Q: What are the two starting sequences?

A: The target is a DUF6894 family protein from Methylobacterium crusticola, or possibly one domain of it: MPRFYFDLREGTQFTADEEGLDYPDLDAAEREAMLVAAEIAKDQLPRGRVREIAVDLRDQHGLRLLTATVSLRIEPAHSRRTARPRLNPATRPGSR

The binder is an antibody Fv with heavy and light variable domains: VH: DVQLQESGPSLVKPSQTLSLTCSVTGDSITNDQWSWIRKFPGNRLEYMGYVNFDGDTGYNPSLKSRISITRDTSKNQYYLDLNSVTTEDTATYYCANPSSGYWGQGTLVTVSA VL: DIVLTQSPATLSVTPGNSVSLSCRASQSVDRILHWYQQKSHESPRLLIKFASTLNSGIPSRFSGSGSGTDFTLSINSVETEDFGMYFCQQLSSLPFTFGGGTKLEIK

Binder residues carry H: or L: for their chain, and target residues have no prefix. Numbering runs sequentially along each chain, without an antibody scheme. All structures and outcomes here are model predictions rather than experimental results.

Q: Where does the antibody sit?

A: It covers a target loop containing His61, Leu63 and Arg64, the flanking strand residues Arg58 and Leu65, and a helix bearing Leu26, Asp27 and Glu30.

H:Gln33 and H:Asn52 hydrogen-bond to the His61 backbone, while H:Tyr50 and L:Phe96 pack against that histidine. H:Phe53 lies on Arg58, and the H:Asn31 backbone hydrogen-bonds to Arg64. L:Leu91 touches Leu63, and L:Phe50 touches both Leu63 and Leu65. At the helix, L:Asp30 and L:Arg31 rest on Leu26, the former bonding to its backbone and the latter forming salt bridges with Asp27 and Glu30.

Each variant is compared with the template, meaning the best design so far, which is initially this one.

Q: What does H:Ser100Asp do in CDR-H3?

A: The modelled interface improves. The serine has no steady target contact, whereas the aspartate forms a salt bridge with Arg64. Its neighbours engage too: H:Ser99 packs against Arg64 and hydrogen-bonds to its backbone, and H:Pro98 meets Leu63, although H:Asn31 loses its bond to Arg64. Pairing opposite charges probably helps settle the loop against the target. This variant becomes the template.

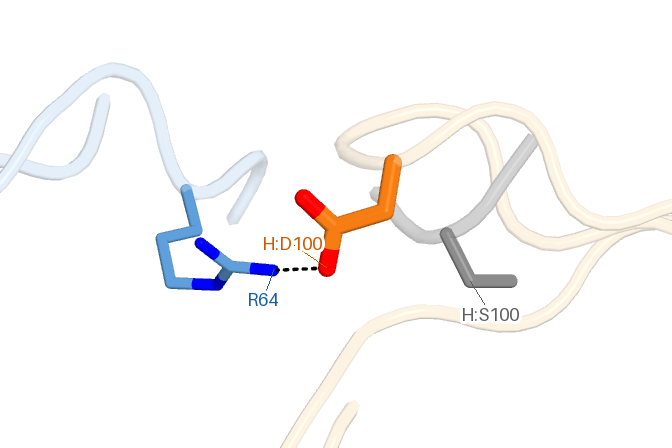
H:Ser100Asp beside target Arg64, with the old side chain in gray, the new one in orange and the target in blue. Throughout, dashed lines are the polar contacts of just the one model drawn; the text counts only contacts that most of the models share.

Q: What about H:Gln33Tyr in CDR-H1?

A: It ranks far worse. The glutamine hydrogen-bonds to the His61 backbone, and with tyrosine the model finds no reliable placement for the antibody. A bulky, rigid ring may be unable to fit where the slender amide reaches the main chain. The glutamine stays.

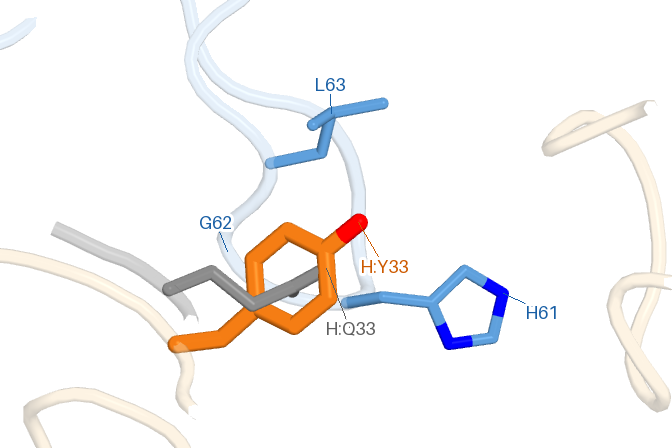
H:Gln33Tyr with target His61, Gly62 and Leu63.

Q: How does L:Asp30Asn fare in CDR-L1?

A: Predicted affinity is lower. In the template, the aspartate packs against Asp25 and Leu26 and hydrogen-bonds to the Leu26 backbone. Asparagine keeps only the Asp25 contact. The two side chains are nearly the same shape, which suggests that the charged carboxylate matters, perhaps as a stronger acceptor for a backbone NH at the start of the helix.

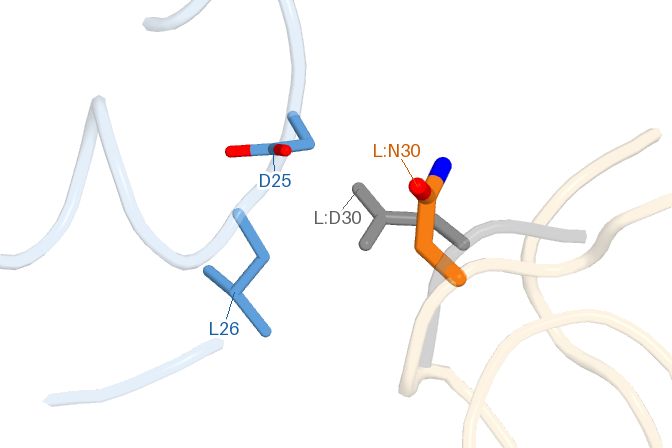
L:Asp30Asn with target Asp25 and Leu26.

Q: And L:Asp30Ser at the same position?

A: The modelled interface deteriorates sharply. Serine only grazes Asp25 and keeps neither the packing nor the hydrogen bond with Leu26. It lacks the aspartate's reach as well as its charge, which may be why the loss is large. The template is unchanged.

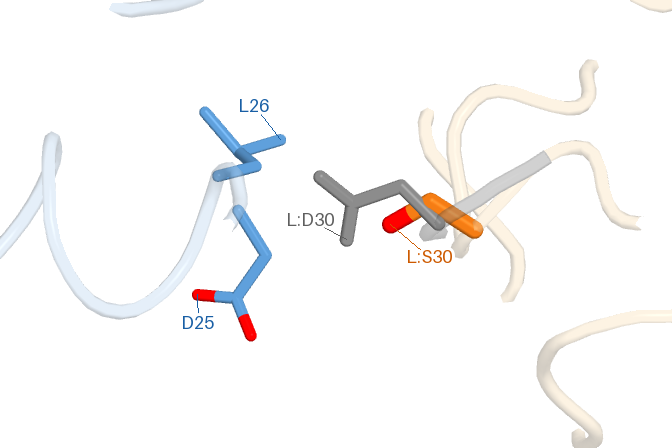
L:Asp30Ser with target Asp25 and Leu26.

Q: What happens with L:Leu91Lys in CDR-L3?

A: This is predicted to diminish binding greatly. The leucine makes a hydrophobic contact with Leu63, and the lysine variant has no dependable binding pose. Placing a charge against a nonpolar side chain probably costs hydration with little in return, so the mutation is dropped.

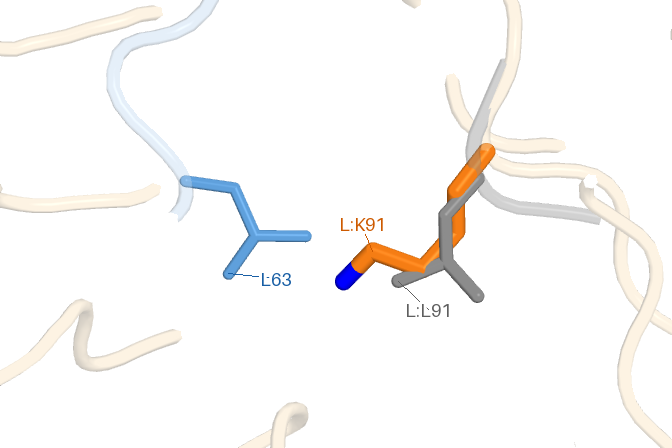
L:Leu91Lys with target Leu63.

Q: Back in CDR-H3, what comes of H:Ser99Asp?

A: It ranks far worse than the template. The aspartate forms a salt bridge with Arg64, but gives up the serine's packing on that residue and the hydrogen bond to its backbone. Elsewhere, H:Tyr50 gains a hydrogen bond to His61 and L:Asp30 loses contact with Asp25.

H:Asp100 already pairs with Arg64, so an adjacent acid may add repulsion while sacrificing a useful backbone bond. The serine is retained.

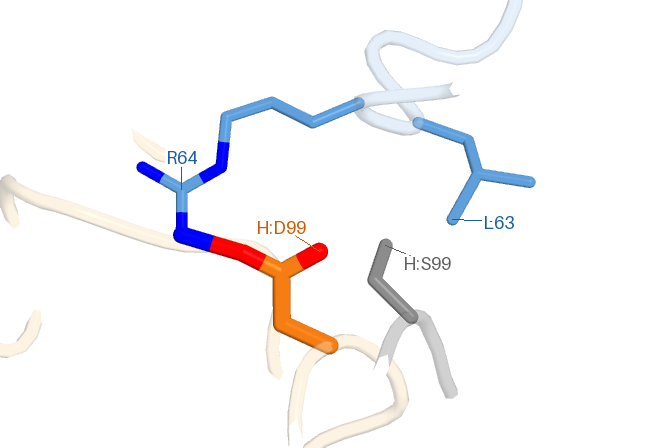
H:Ser99Asp with target Leu63 and Arg64.

Q: What is the result for L:Asp30Arg?

A: Predicted affinity is much lower. The aspartate's contacts with Asp25 and Leu26 give way to a complex that the model cannot place with confidence. Although the target's Asp25 is acidic, arginine is long and cannot accept a backbone hydrogen bond through its side chain. Together with asparagine and serine, it points to a need for a compact carboxylate here, and L:Asp30 remains.

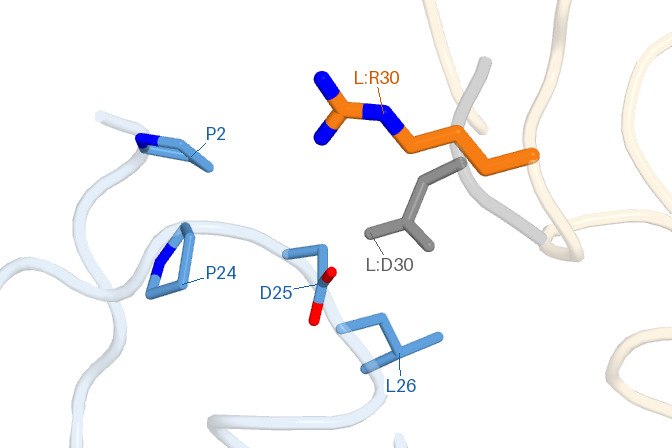
L:Asp30Arg with target Pro2, Pro24, Asp25 and Leu26.

Q: How does L:Leu91Ala compare?

A: It is predicted to be very harmful, and again no reliable pose emerges. Alanine brings no charge, but is probably too short to reach Leu63 as leucine does. Unwanted charge therefore cannot explain both results at this position, whereas losing a well-fitted hydrophobic contact could. The template keeps its leucine.

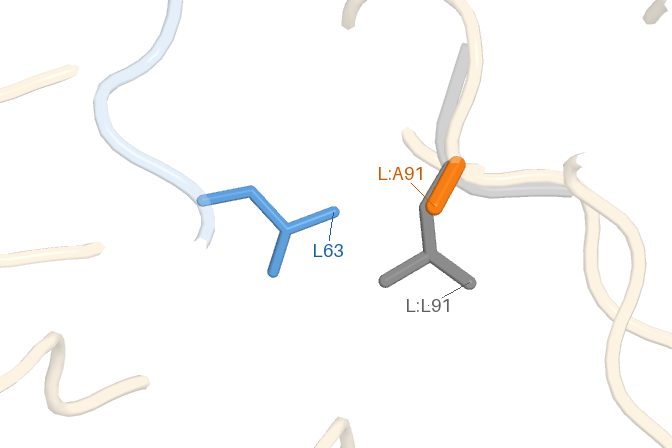
L:Leu91Ala, laid onto the earlier design's pose, with target Leu63.

Q: What does L:Phe50Asp do in CDR-L2?

A: The variant ranks far worse. The template's phenylalanine packs against Leu65, while aspartate leaves the antibody's position uncertain. A short, charged side chain is presumably a poor cover for this hydrophobic patch, and the mutation is not kept.

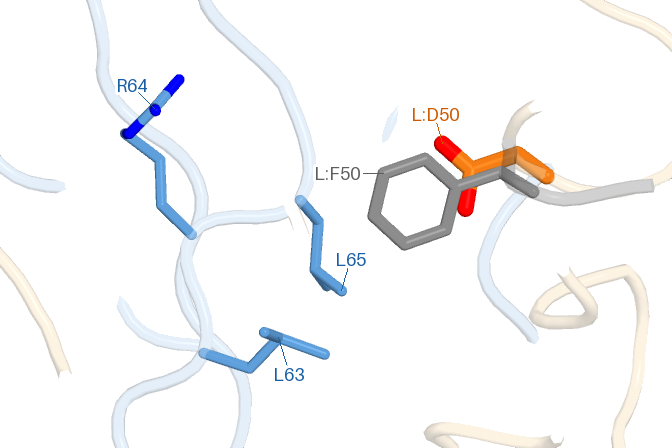
L:Phe50Asp, laid onto the earlier design's pose, with target Leu63, Arg64 and Leu65.

Q: And L:Phe50Met?

A: This is predicted to boost binding. Methionine preserves the Leu65 contact and also reaches Leu26. The surrounding packing shifts: L:Ile32 moves from Leu26 to Leu65, H:Pro98 loses its packing on Leu63, and L:Asp30 loses its contact with Asp25.

The position seems to want a nonpolar side chain, and a flexible one may fit between the two leucines better than a flat ring. The template now carries L:Met50 along with H:Asp100.

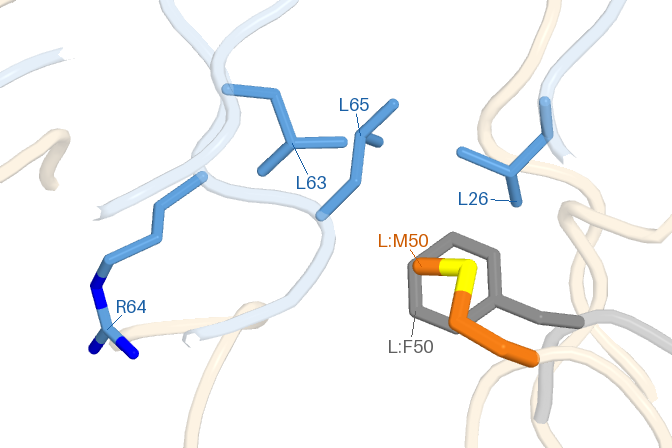
L:Phe50Met with target Leu26, Leu63, Arg64 and Leu65.

Q: What about H:Asn31Leu in CDR-H1?

A: It ranks about the same. The asparagine has no steady target contact in this template, and leucine picks up packing against Phe14. That contact lies outside the main site and may be too peripheral to matter. The asparagine stays.

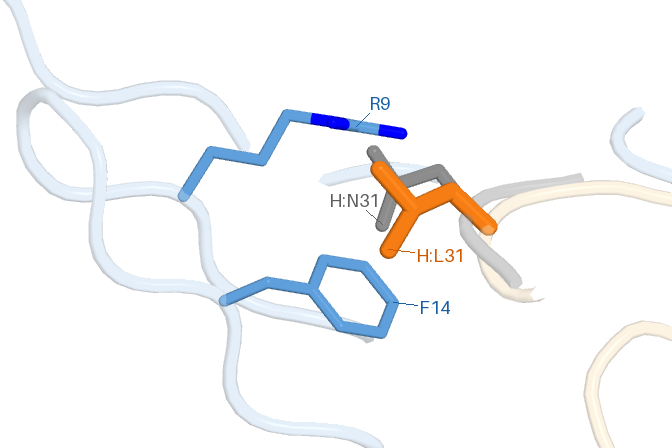
H:Asn31Leu with target Arg9 and Phe14.

Q: What follows from L:Ser52Thr in CDR-L2?

A: The mutation is predicted to be harmless, with no gain either. Neither residue makes a steady contact with the target, so the added methyl group apparently has nothing there to act on. It is not carried forward.

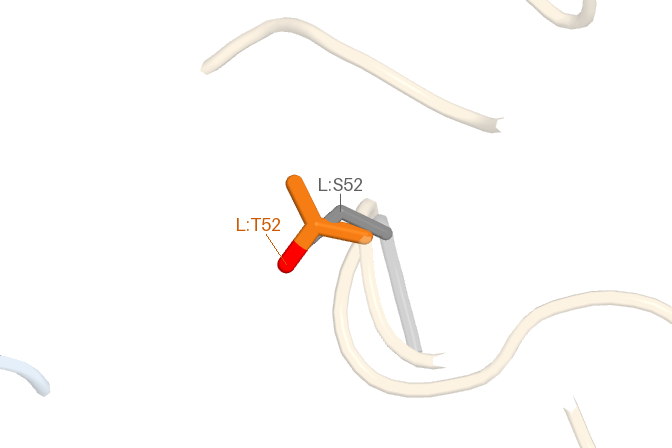
L:Ser52Thr, with no target residue close enough to be drawn.

Q: How does H:Pro98Leu fare in CDR-H3?

A: Predicted affinity is higher. Proline and leucine both merely brush Leu63, so the contacts do not explain the gain. Removing proline's backbone constraint might let the loop present H:Ser99 and H:Asp100 more comfortably, but that is conjecture. H:Leu98 joins the template.

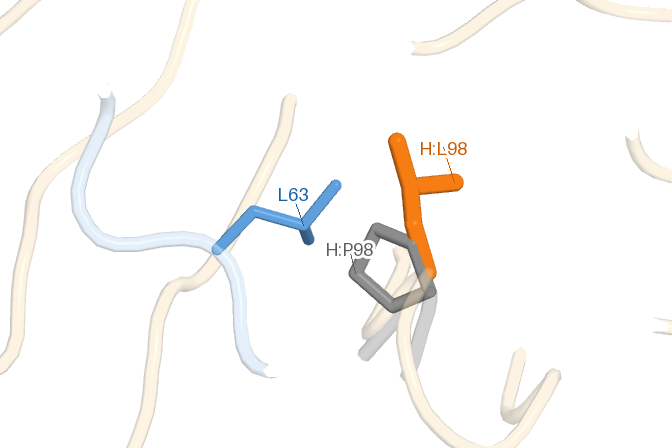
H:Pro98Leu with target Leu63.

Q: What does L:Leu94Phe do in CDR-L3?

A: The ranking is essentially unchanged. Leucine makes only marginal contact with His61, while phenylalanine packs against it. L:Ile32 also gains contact with Leu26 and L:Phe96 with Leu63, but H:Tyr50 loses a hydrogen bond to the His61 backbone. The gains and the loss may cancel, and the template stays as it is.

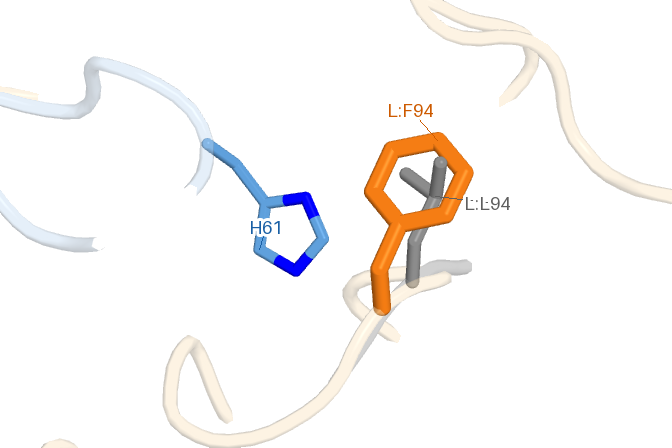
L:Leu94Phe with target His61.

Q: And L:Leu94Pro?

A: The modelled interface is neither better nor worse. Proline also packs against His61 more than leucine does, but H:Tyr50 and L:Phe96 both lose their packing on it. With either replacement, closer contact here appears to trade against other contacts to the same histidine. The leucine remains.

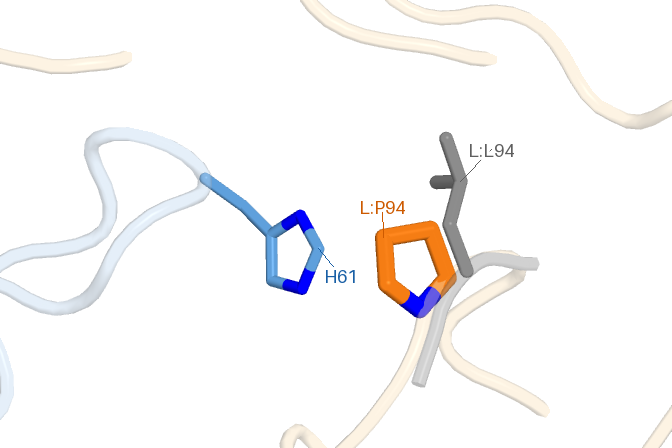
L:Leu94Pro with target His61.

Q: What happens with H:Asp32Asn in CDR-H1?

A: Predicted affinity holds about level. The aspartate's salt bridge with Arg64 becomes a hydrogen bond from asparagine. A neutral partner may suffice because H:Asp100 already offers the arginine a negative charge. This contrasts with L:Asp30, where the same substitution is predicted to be harmful. The mutation is not adopted.

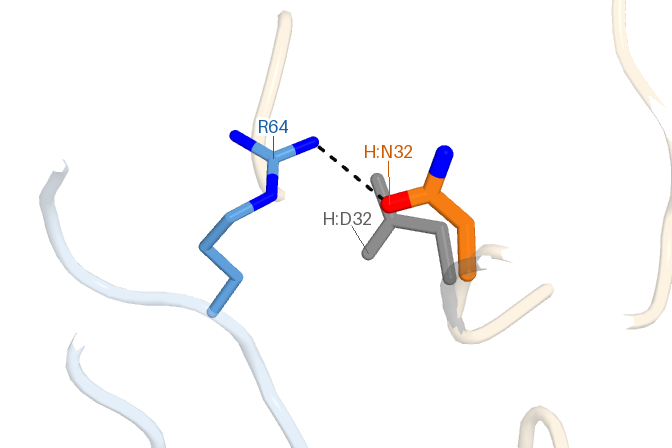
H:Asp32Asn with target Arg64.

Q: Which design is best overall?

A: It is the template carrying H:Ser100Asp, L:Phe50Met and H:Pro98Leu. It ranks far better than the starting design, and its interface is predicted with confidence.

Its sequence is: VH: DVQLQESGPSLVKPSQTLSLTCSVTGDSITNDQWSWIRKFPGNRLEYMGYVNFDGDTGYNPSLKSRISITRDTSKNQYYLDLNSVTTEDTATYYCANLSDGYWGQGTLVTVSA VL: DIVLTQSPATLSVTPGNSVSLSCRASQSVDRILHWYQQKSHESPRLLIKMASTLNSGIPSRFSGSGSGTDFTLSINSVETEDFGMYFCQQLSSLPFTFGGGTKLEIK

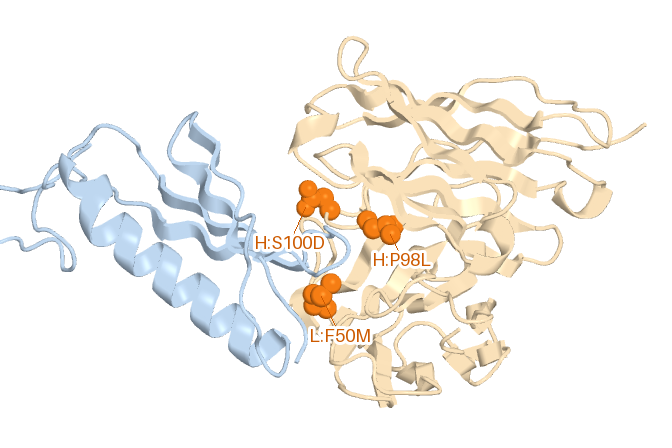
The whole final complex, with the target in pale blue, the binder in pale orange and the side chains that differ from the start as orange spheres.

Q: What does this target want from a binder?

A: The predictions favor hydrogen bonds to its exposed backbone, combined with fitted hydrophobic contacts. The backbone bonds come from glutamine at H:33 to His61, serine at H:99 to Arg64, and aspartate at L:30 to Leu26. Every replacement tried at those positions ranks worse. The target's leucines are best served by leucine at L:91, against Leu63, and methionine at L:50, spanning Leu26 and Leu65.

For Arg64, the predictions favor an acid at H:100, while either aspartate or asparagine serves at H:32. Leucine is preferred to proline at H:98, for reasons that remain unclear.

H:Tyr50, H:Asn52 and L:Phe96 around His61, H:Phe53 on Arg58, L:Ile32 on Leu65, and L:Arg31 with Asp27 and Glu30 complete the modelled interface, though no variant tests them. The mutations tried at H:31, L:52 and L:94 make little difference.

The predictions argue against placing charge on the leucine patch, shrinking L:91, putting a bulky ring at H:33, removing the carboxylate at L:30, or trading the backbone bond at H:99 for another salt bridge.